Designing a nanobody against a Bacteroidales corrinoid adenosyltransferase

The surface this binder covers is a run of neighbouring helices and the loops beside them, where charged side chains mingle with hydrophobic ones. It belongs to a corrinoid adenosyltransferase from a Bacteroidales bacterium, and the binder is a 125-residue nanobody. Every structure here is computed, as is every judgement that binding rises, falls or holds; nothing is measured.

Target sequence: MTKIYTKTGDKGTSGLIGGTRVSKDDIRLDAYGSLDELNAILGLVISELHDKHDAEYVQLIQHQLFRLGSSLATDKTVKDPHFKEPVTEDRLLRMEQEIDDLLSKLPEQDRFILPGGNKSASLCHVARTVCRRAERLTVKVSKIHDVDEGIIVYLNRLSDYLYCLARKACLFDSQEIFWDPAK

Starting nanobody: QVQLQESGGGLVQAGGSLRLSCAASGGTRFIKSMGWFRQAPGKEREFVAASSRILRIRYYADSVRGRFTISRDNAKNTVYLEMNSLKPEDTAVYYCAASDDEIIDFRNPELVEFWGQGTQVTVSS

The predicted pose of the binder on its target:
């Protein structure tokens, strides 16, 4: 694969995978950059998680996000014989299973929760909101360019997983703070 | 385009029960929250209950808490409202509502993205 960055980036342009030059503000690079940001935030999340299973799974998500970013940064108008499906069905099903497992152990929620409670939960919520922005940017890309629809589904599900993880992280050593609409 | 179809309305005696259903179709993969509003003649449309798809957050207007139960069948993209101990003041057109956000306060109807056509519930004294 061709390197994404070259010295020509100093002129406000960047290369896609496949060599095509685009403006640095190209919407595909915005979506790619948002996944890169999300992945960096997941590194912070891992550093604050207390459950080894969760930390290991979030690290697997980091590997998957790298594949999603590569797919978004690929110029699909240039043939790439090594292109592979960025999201497999088993990876989506695994995430759904992790969500179900988390929800089975979490107390029922009947009020809005303020994001926060402790550092671990707060970082999960930051990751969640960045994930939602990455999804919106990817949808914008999909209106103009060919985007594997599995990417959007994966990001959509990932924001739900991060919400559940934030709740678990909060309850490790804190209490959830409910939104009071009177305030 | 997302479409919401309500069913289950009708006439019932005070103290009775009804179950409303709302089925979503078209573009439903990203619908996350679904809920119910109602509008009595001469009044503004008011929130009744809402439920999120994945996170299973459920919340109710104070006037129906303890009497109404919202539930959801994600496989069918359908939300249900079990209405018990019905009162004449529950008489209204009940509207299905939906949003692409798990965490949205439906008490503000301007945040609702999709509306159904409504189903009449009449509670006689």
């Amino acid at each position: 694969m061709t390197k994404i960055y070259t010295k020509t980036g100093d002129k406000g342009t960047s290369g896609l995978i496949g060599g095509t030059r685009v403006s640095k503000d190209d919407i595909r690079l915005d979506a790619y950059g948002s996944l890169d940001e999300l992945n960096a935030i997941l590194g912070l999340v891992i550093s604050e998680l207390h459950d080894k299973h969760d930390a290991e799974y979030v690290q697997l998500i980091q590997h998957q996000l790298f594949r999603l970013g590569s797919s978004l940064a690929t110029d699909k108008t240039v043939k790439d014989p090594h292109f592979k499906e960025p999201v497999t069905e088993d990876r989506l099903l695994r995430m759904e299973q992790e969500i179900d497992d988390l929800l089975s152990k979490l107390p029922e929620q009947d009020r809005f929760i303020l994001p926060g409670g402790n550092k671990s939960a707060s970082l999960c919520h930051v990751a969640r909101t960045v994930c939602r922005r990455a999804e919106r940017l990817t949808v914008k890309v999909s209106k103009i360019h060919d985007v594997d629809e599995g990417i959007i589904v994966y990001l959509n599900r990932l924001s739900d997983y991060l919400y559940c993880l934030a709740r678990k992280a909060c309850l490790f050593d804190s209490q959830e703070i409910f939104w009071d609409p009177a305030k | 385009q997302v479409q919401l179809q309500e069913s289950g309305g009708g006439l019932v005696q005070a103290g009775g029960s009804l179950r409303l259903s709302c089925a979503a179709s078209g573009g439903t993969r990203f619908i996350k929250s679904m809920g119910w509003f109602r509008q009595a003649p001469g009044k503004e449309r008011e929130f009744v209950a809402a439920s999120s798809r994945i996170l299973r957050i459920r919340y109710y207007a104070d006037s129906v808490r303890g009497r109404f139960t919202i539930s959801r069948d994600n496989a069918k993209n359908t939300v249900y409202l079990e209405m018990n101990s019905l009162k004449p003041e529950d008489t209204a057109v009940y509207y299905c509502a939906a949003s692409d956000d798990e965490i949205i306060d439906f008490r503000n109807p301007e945040l609702v993205e999709f509306w159904g056509q409504g189903t009449q519930v009449t509670v006689s004294s």

Residues are numbered sequentially along each chain, with no antibody numbering scheme. All three binding loops, CDR1 to CDR3, reach the target. Each step makes one or two replacements in the parent sequence, the best design so far, and is compared with it.

Step 1. Owing to L55N+R56L in CDR2, the complex is predicted to weaken. In the parent, Leu55 rests against target Tyr163, while Arg56 only grazes target Asp100, Leu103 and Gln109. The variant cannot be placed reliably, so its contacts are unknown. Polar asparagine may be a poor partner for the tyrosine ring, but either replacement could be responsible. Neither is kept.

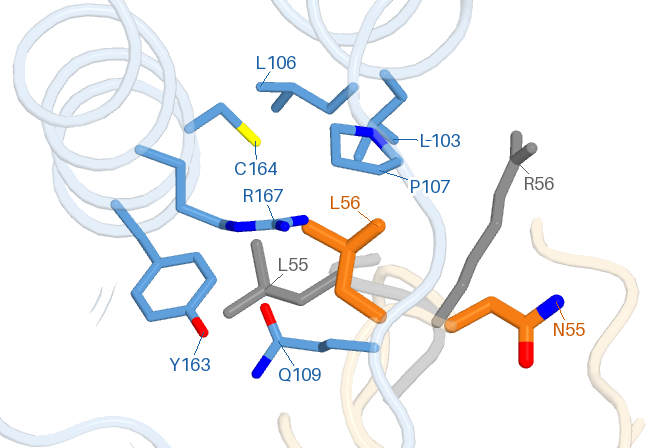
L55N+R56L near target Leu103, Gln109 and Tyr163, with old side chains gray, new ones orange and target residues blue. The close-ups each come from a single predicted structure, whose polar contacts are dashed; a bond that most other predictions lack is treated as absent in the text.

Step 2. Per the model, K32E+R58Q probably impairs recognition of the target severely. Lys32 in CDR1 forms a salt bridge with target Asp160, and Arg58 in CDR2 forms one with target Glu108. Again no trustworthy placement emerges. Glutamate at 32 would set one acid against another, a plausible cause that this pair cannot isolate. The parent stays.

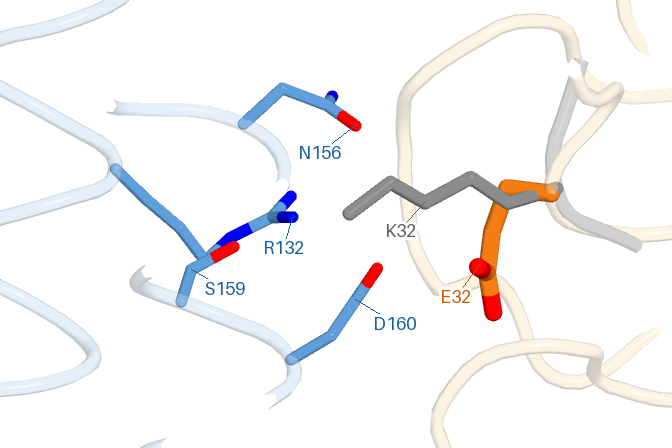
K32E laid onto the earlier design's pose, beside target Arg132, Asn156, Ser159 and Asp160.

Step 3. Carrying F30H+R53Y, the binder is expected to bind about as before. In CDR1, Phe30 touches target Ile152, whereas histidine finds no lasting partner. In CDR2, Tyr53 removes a positive charge near target Arg157, hydrogen bonds to target Asp100 and meets target Leu103. The binder settles differently, and gains and losses seem to cancel. The pair is not adopted.

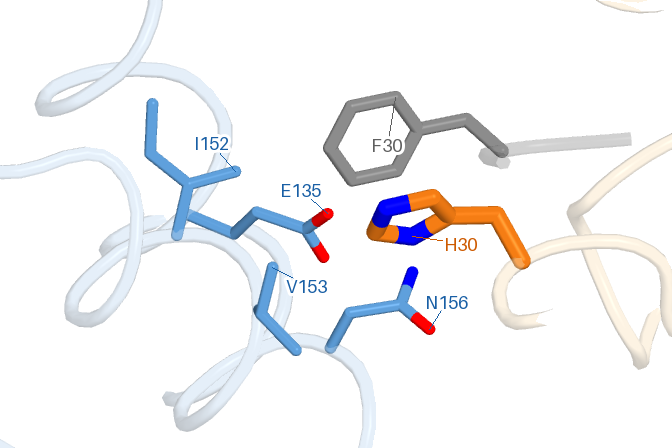
F30H beside target Glu135, Ile152, Val153 and Asn156.

Step 4. If I104H goes ahead, the parent sequence is predicted to be outperformed. Ile104 in CDR3 hardly reaches target Phe112; histidine lies against that ring and hydrogen bonds to the backbone of target Ile113. A flat ring probably covers this aromatic patch better than a branched chain does. Binder Lys32 also gains hydrogen bonds to target Asn156 and Ser159. I104H is carried forward.

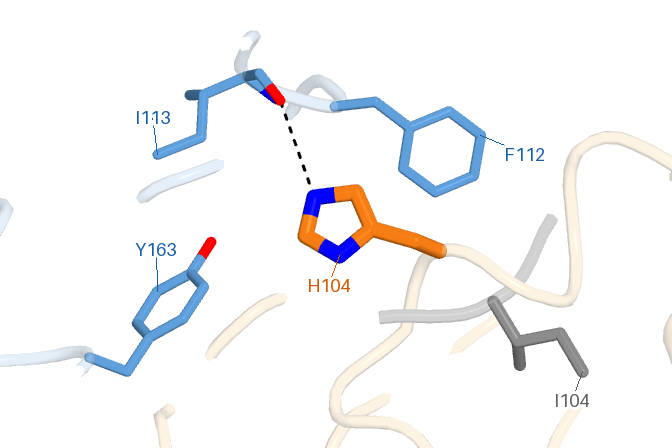
I104H with target Phe112, Ile113 and Tyr163.

Step 5. Owing to L55F+I57Y, the modelled complex weakens. Both CDR2 residues of the parent touch target Tyr163. Phe55 keeps that contact but loses target Asp160, and Tyr57 leaves the tyrosine for target Asp110 and Phe112 while staying on Gln109. The binder moves, and its Phe30 loses target Val139 and Ile152. Two rings may be too bulky here, and both are discarded.

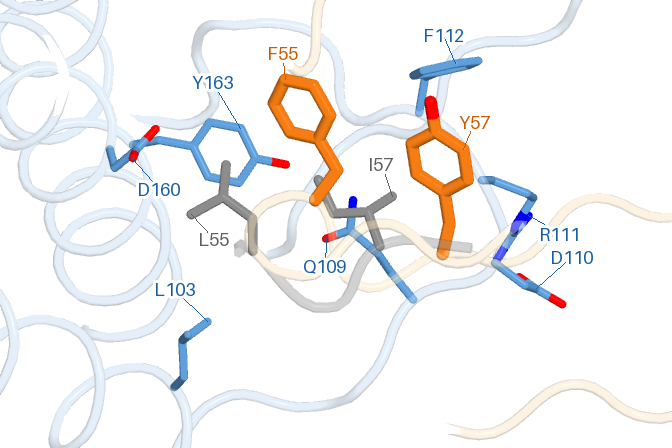
L55F+I57Y among target Gln109, Asp110, Phe112, Asp160 and Tyr163.

Step 6. Per the model, R58T+R107F probably leaves recognition intact. Thr58 keeps the hydrogen bond to target Gln109, which runs backbone to backbone and needs no particular side chain. In CDR3, Phe107 lies against target Phe112 and Trp179 just as arginine does. Neither positive charge seems essential, and the parent is unchanged.

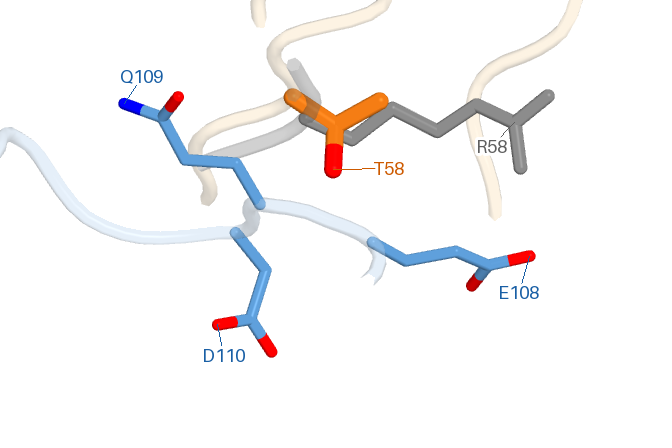
R58T beside target Glu108, Gln109 and Asp110.

Step 7. With H104W, the binder is predicted to bind as readily as before. Tryptophan keeps the contact with target Phe112 but gives up the hydrogen bond to target Ile113. This suggests that ring contact, which both residues offer, matters more than that bond, although the larger ring could be compensating. His104 remains.

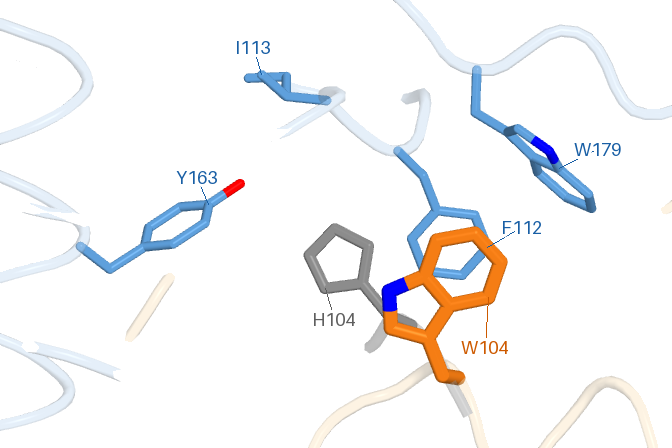
H104W near target Phe112, Ile113, Tyr163 and Trp179.

Step 8. If F30H+L55I goes ahead, the parent sequence is expected to remain the better binder. His30 loses the hydrophobic contacts of phenylalanine with target Val139 and Ile152. Ile55 stays on target Tyr163 but trades Asp160 for Phe112, and the binder repositions. Since F30H is tolerated alongside R53Y in step 3, suspicion falls on isoleucine's branching near the backbone, though the backgrounds differ. Neither is kept.

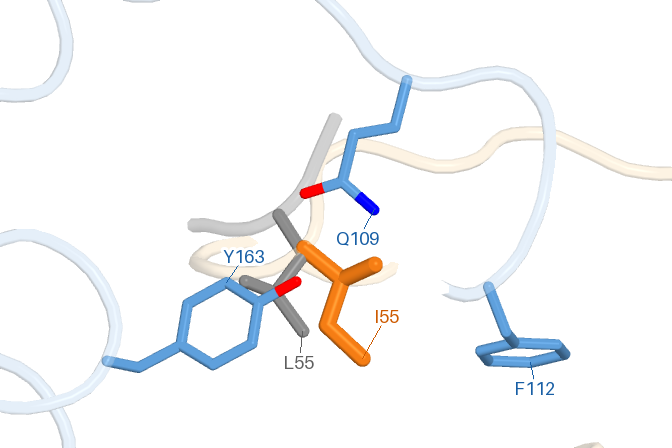
L55I with target Gln109, Phe112 and Tyr163, the old binder laid onto the new pose.

Step 9. With D101E in CDR3, the computed complex holds much as before. Glutamate preserves the salt bridge that Asp101 makes with target Arg132, while binder Asp100 loses its own bridge to that arginine. A longer acid appears to offer nothing extra, so the parent stands.

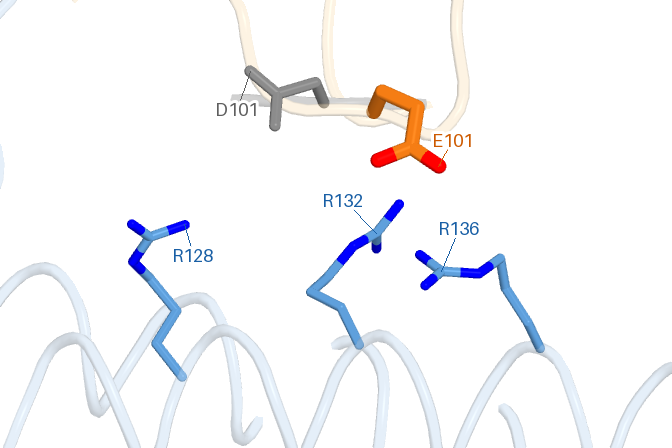
D101E near target Arg128, Arg132 and Arg136.

Step 10. Per the model, D100N+D101V probably enhances recognition greatly. Both CDR3 salt bridges to target Arg132 disappear, and Val101 only brushes it. Asn100, however, keeps the backbone hydrogen bond to that arginine and adds hydrogen bonds to target Glu135 and Asn156. An amide can donate hydrogen bonds to a glutamate that aspartate would repel, which may explain the gain, though neither replacement is tested alone. Both join the parent sequence.

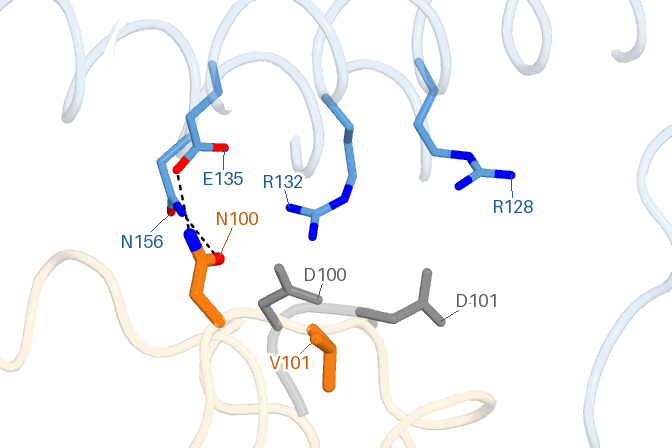
D100N+D101V with target Arg128, Arg132, Glu135 and Asn156.

Step 11. Carrying N108D, the binder is predicted to bind as before. Neither asparagine nor aspartate at this CDR3 position keeps any contact with the target, so the added charge presumably has little to act on. Asn108 stays.

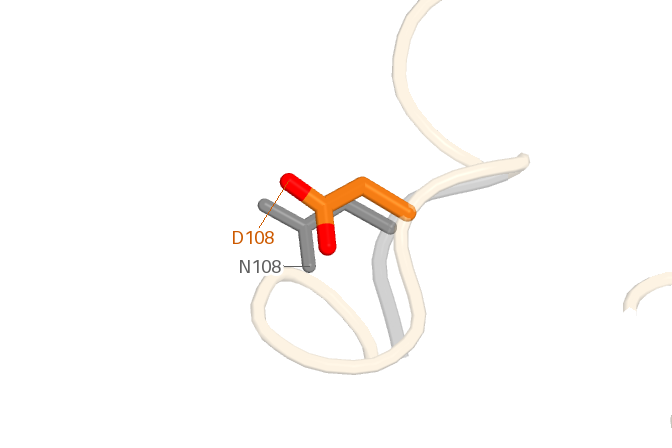
N108D, with no target residue close enough to be drawn.

Step 12. If L55V+I103G goes ahead, the parent sequence is predicted to be the better binder by far. Val55, like isoleucine earlier, touches target Phe112 and Tyr163 but not Asp160. Glycine in CDR3 removes the side chain that Ile103 lays against target Phe112. The binder shifts, and its Phe30 loses a backbone hydrogen bond to target Asn156. Stripping hydrophobic bulk from two loops is the likely cost, and the pair is dropped.

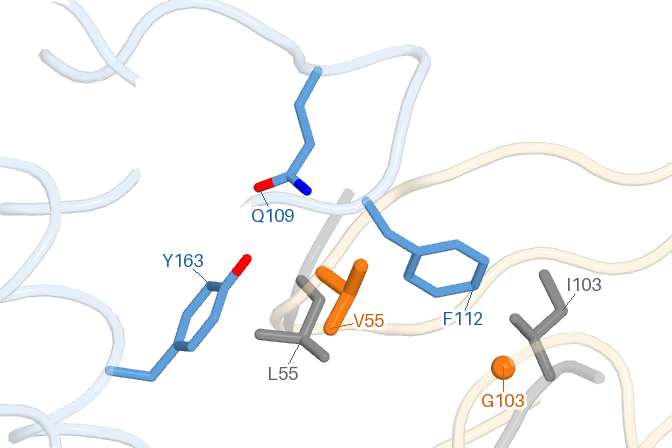
L55V+I103G near target Gln109, Phe112 and Tyr163, the old binder laid onto the new pose.

Step 13. Owing to N100Y+I103D, the modelled complex weakens sharply. Tyr100 retains none of the hydrogen bonds from asparagine to target Arg132, Glu135 and Asn156. Asp103 leaves target Phe112 for a salt bridge with Arg132 as the binder changes position. One new ion pair apparently cannot repay the lost polar network and hydrophobic contact. The parent stays.

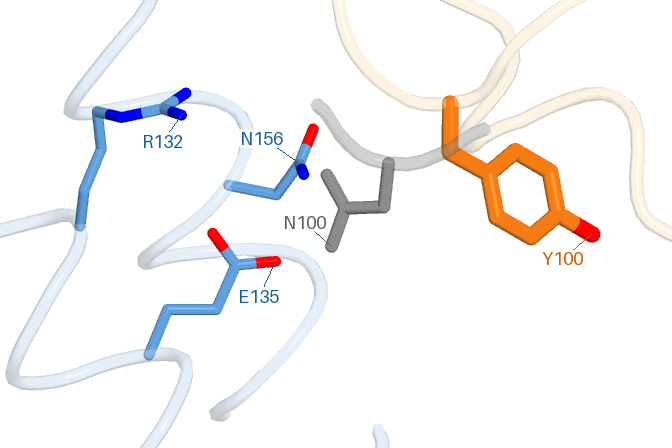
N100Y beside target Arg132, Glu135 and Asn156.

Step 14. Per the model, F30I+R58T probably enhances recognition. Ile30 gives up target Glu149 and Ile152, keeps Val153, and nestles against Asn156 while preserving the backbone hydrogen bond to it. Thr58 retains its backbone bond to target Gln109. R58T is part of a neutral pair in step 6, so a closer fit at 30 is the likelier cause, though unproven. Both are carried forward.

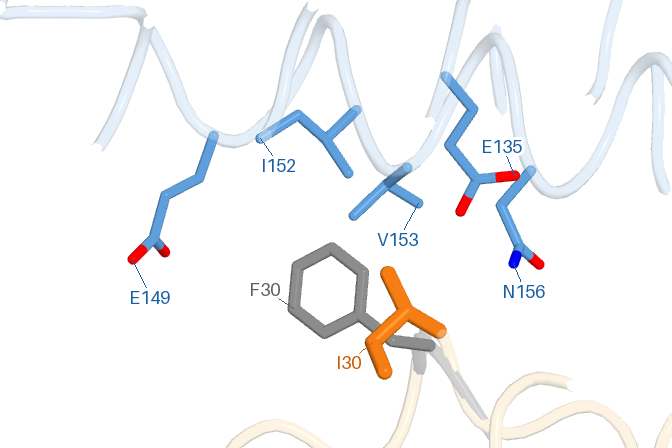
F30I among target Glu149, Ile152, Val153 and Asn156.

Step 15. With R29K+R107K, the binder is expected to bind about as readily. In CDR1, Lys29 loses the salt bridge from arginine to target Glu89 but keeps the contact with target Val153 and the backbone bond to Arg157. Lys107 holds target Phe112 and releases Trp179. Neither lost contact seems decisive, and both arginines remain.

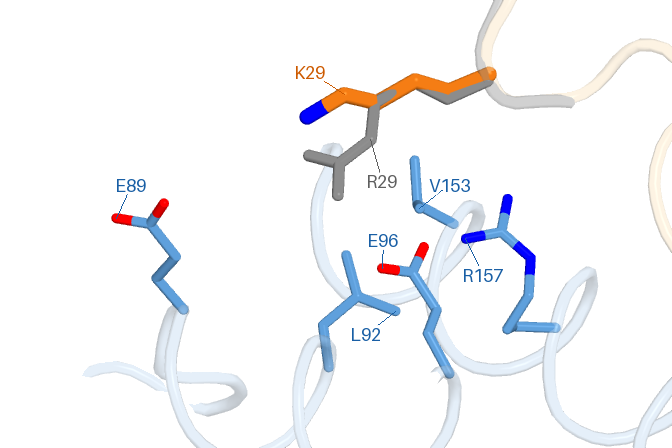
R29K near target Glu89, Glu96, Val153 and Arg157.

Step 16. If R107N goes ahead, the parent sequence is predicted to be matched. Asparagine loses both target Phe112 and Trp179, while binder Glu102 gains a salt bridge to target Arg132. With phenylalanine and lysine also tolerated, position 107 appears to contribute little despite its contacts. Arg107 stays.

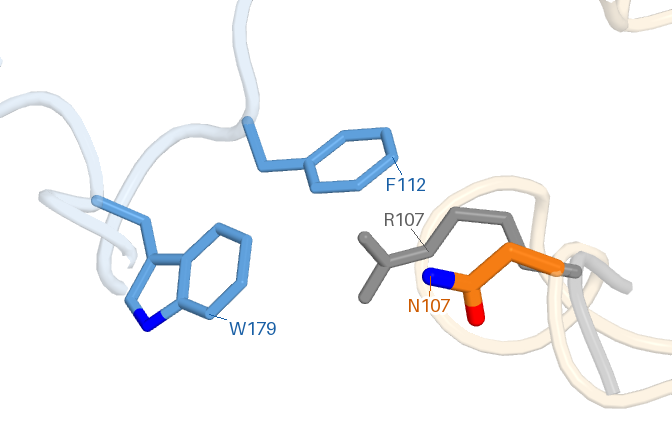
R107N with target Phe112 and Trp179.

Step 17. With I30V, the computed complex stays about as strong. Valine reproduces the contacts with target Val153 and Asn156, including the backbone hydrogen bond, so the extra carbon of isoleucine looks dispensable. The parent keeps Ile30.

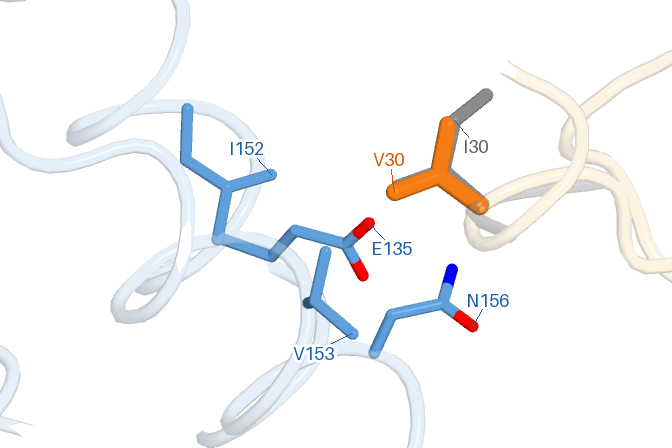
I30V beside target Ile152, Val153 and Asn156.

Step 18. Per the model, I54V probably leaves recognition intact. Both side chains at this CDR2 position rest against target Ile99, Arg157 and Asp160, suggesting that either branched hydrophobic residue fills the space adequately. Ile54 stays.

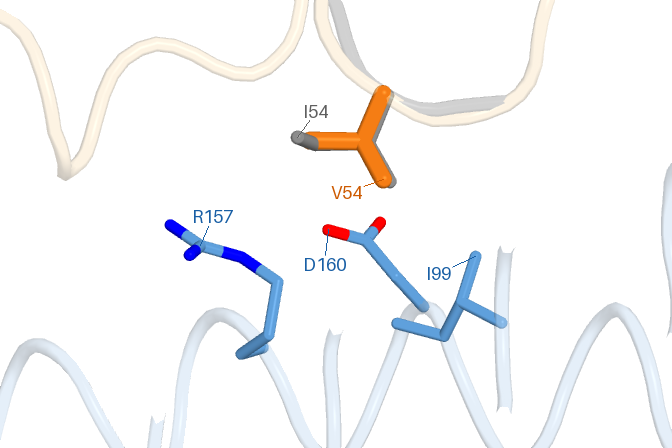
I54V with target Ile99, Arg157 and Asp160.

The best design overall is the one from step 14, carrying F30I+R58T+D100N+D101V+I104H. It is predicted to bind far better than the starting nanobody, and its interface is modelled with confidence.

Final nanobody: QVQLQESGGGLVQAGGSLRLSCAASGGTRIIKSMGWFRQAPGKEREFVAASSRILRITYYADSVRGRFTISRDNAKNTVYLEMNSLKPEDTAVYYCAASNVEIHDFRNPELVEFWGQGTQVTVSS

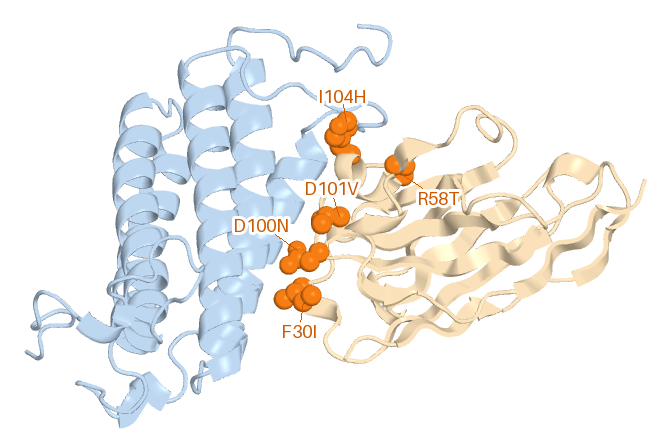
The whole final complex, with the target pale blue, the binder pale orange and side chains that differ from the start as orange spheres.

On this target, the predictions favor covering the aromatic residues Phe112 and Tyr163. That means a ring, histidine or tryptophan, at binder position 104, with isoleucine at 103 and 57 and leucine at 55. Every variant that replaces Leu55 or Ile103 is predicted to bind less well, though each also carries a second replacement.

Along the helices, the predictions favor a neutral hydrogen-bonding side chain at binder position 100, facing target Glu135 and Asn156, together with valine at 101. They also favor Lys32 opposite target Asp160, and isoleucine or valine at binder positions 30 and 54. Position 58 appears to work through its backbone, while 107 and 108 are permissive.

The changes the predictions disfavor, all seen in pairs, are an acid at binder position 32, glycine or an acid at 103, tyrosine at 100, and two aromatic rings at 55 and 57. Extra salt bridges are a poor guide here, since several appear in repositioned variants whose predicted binding is weaker.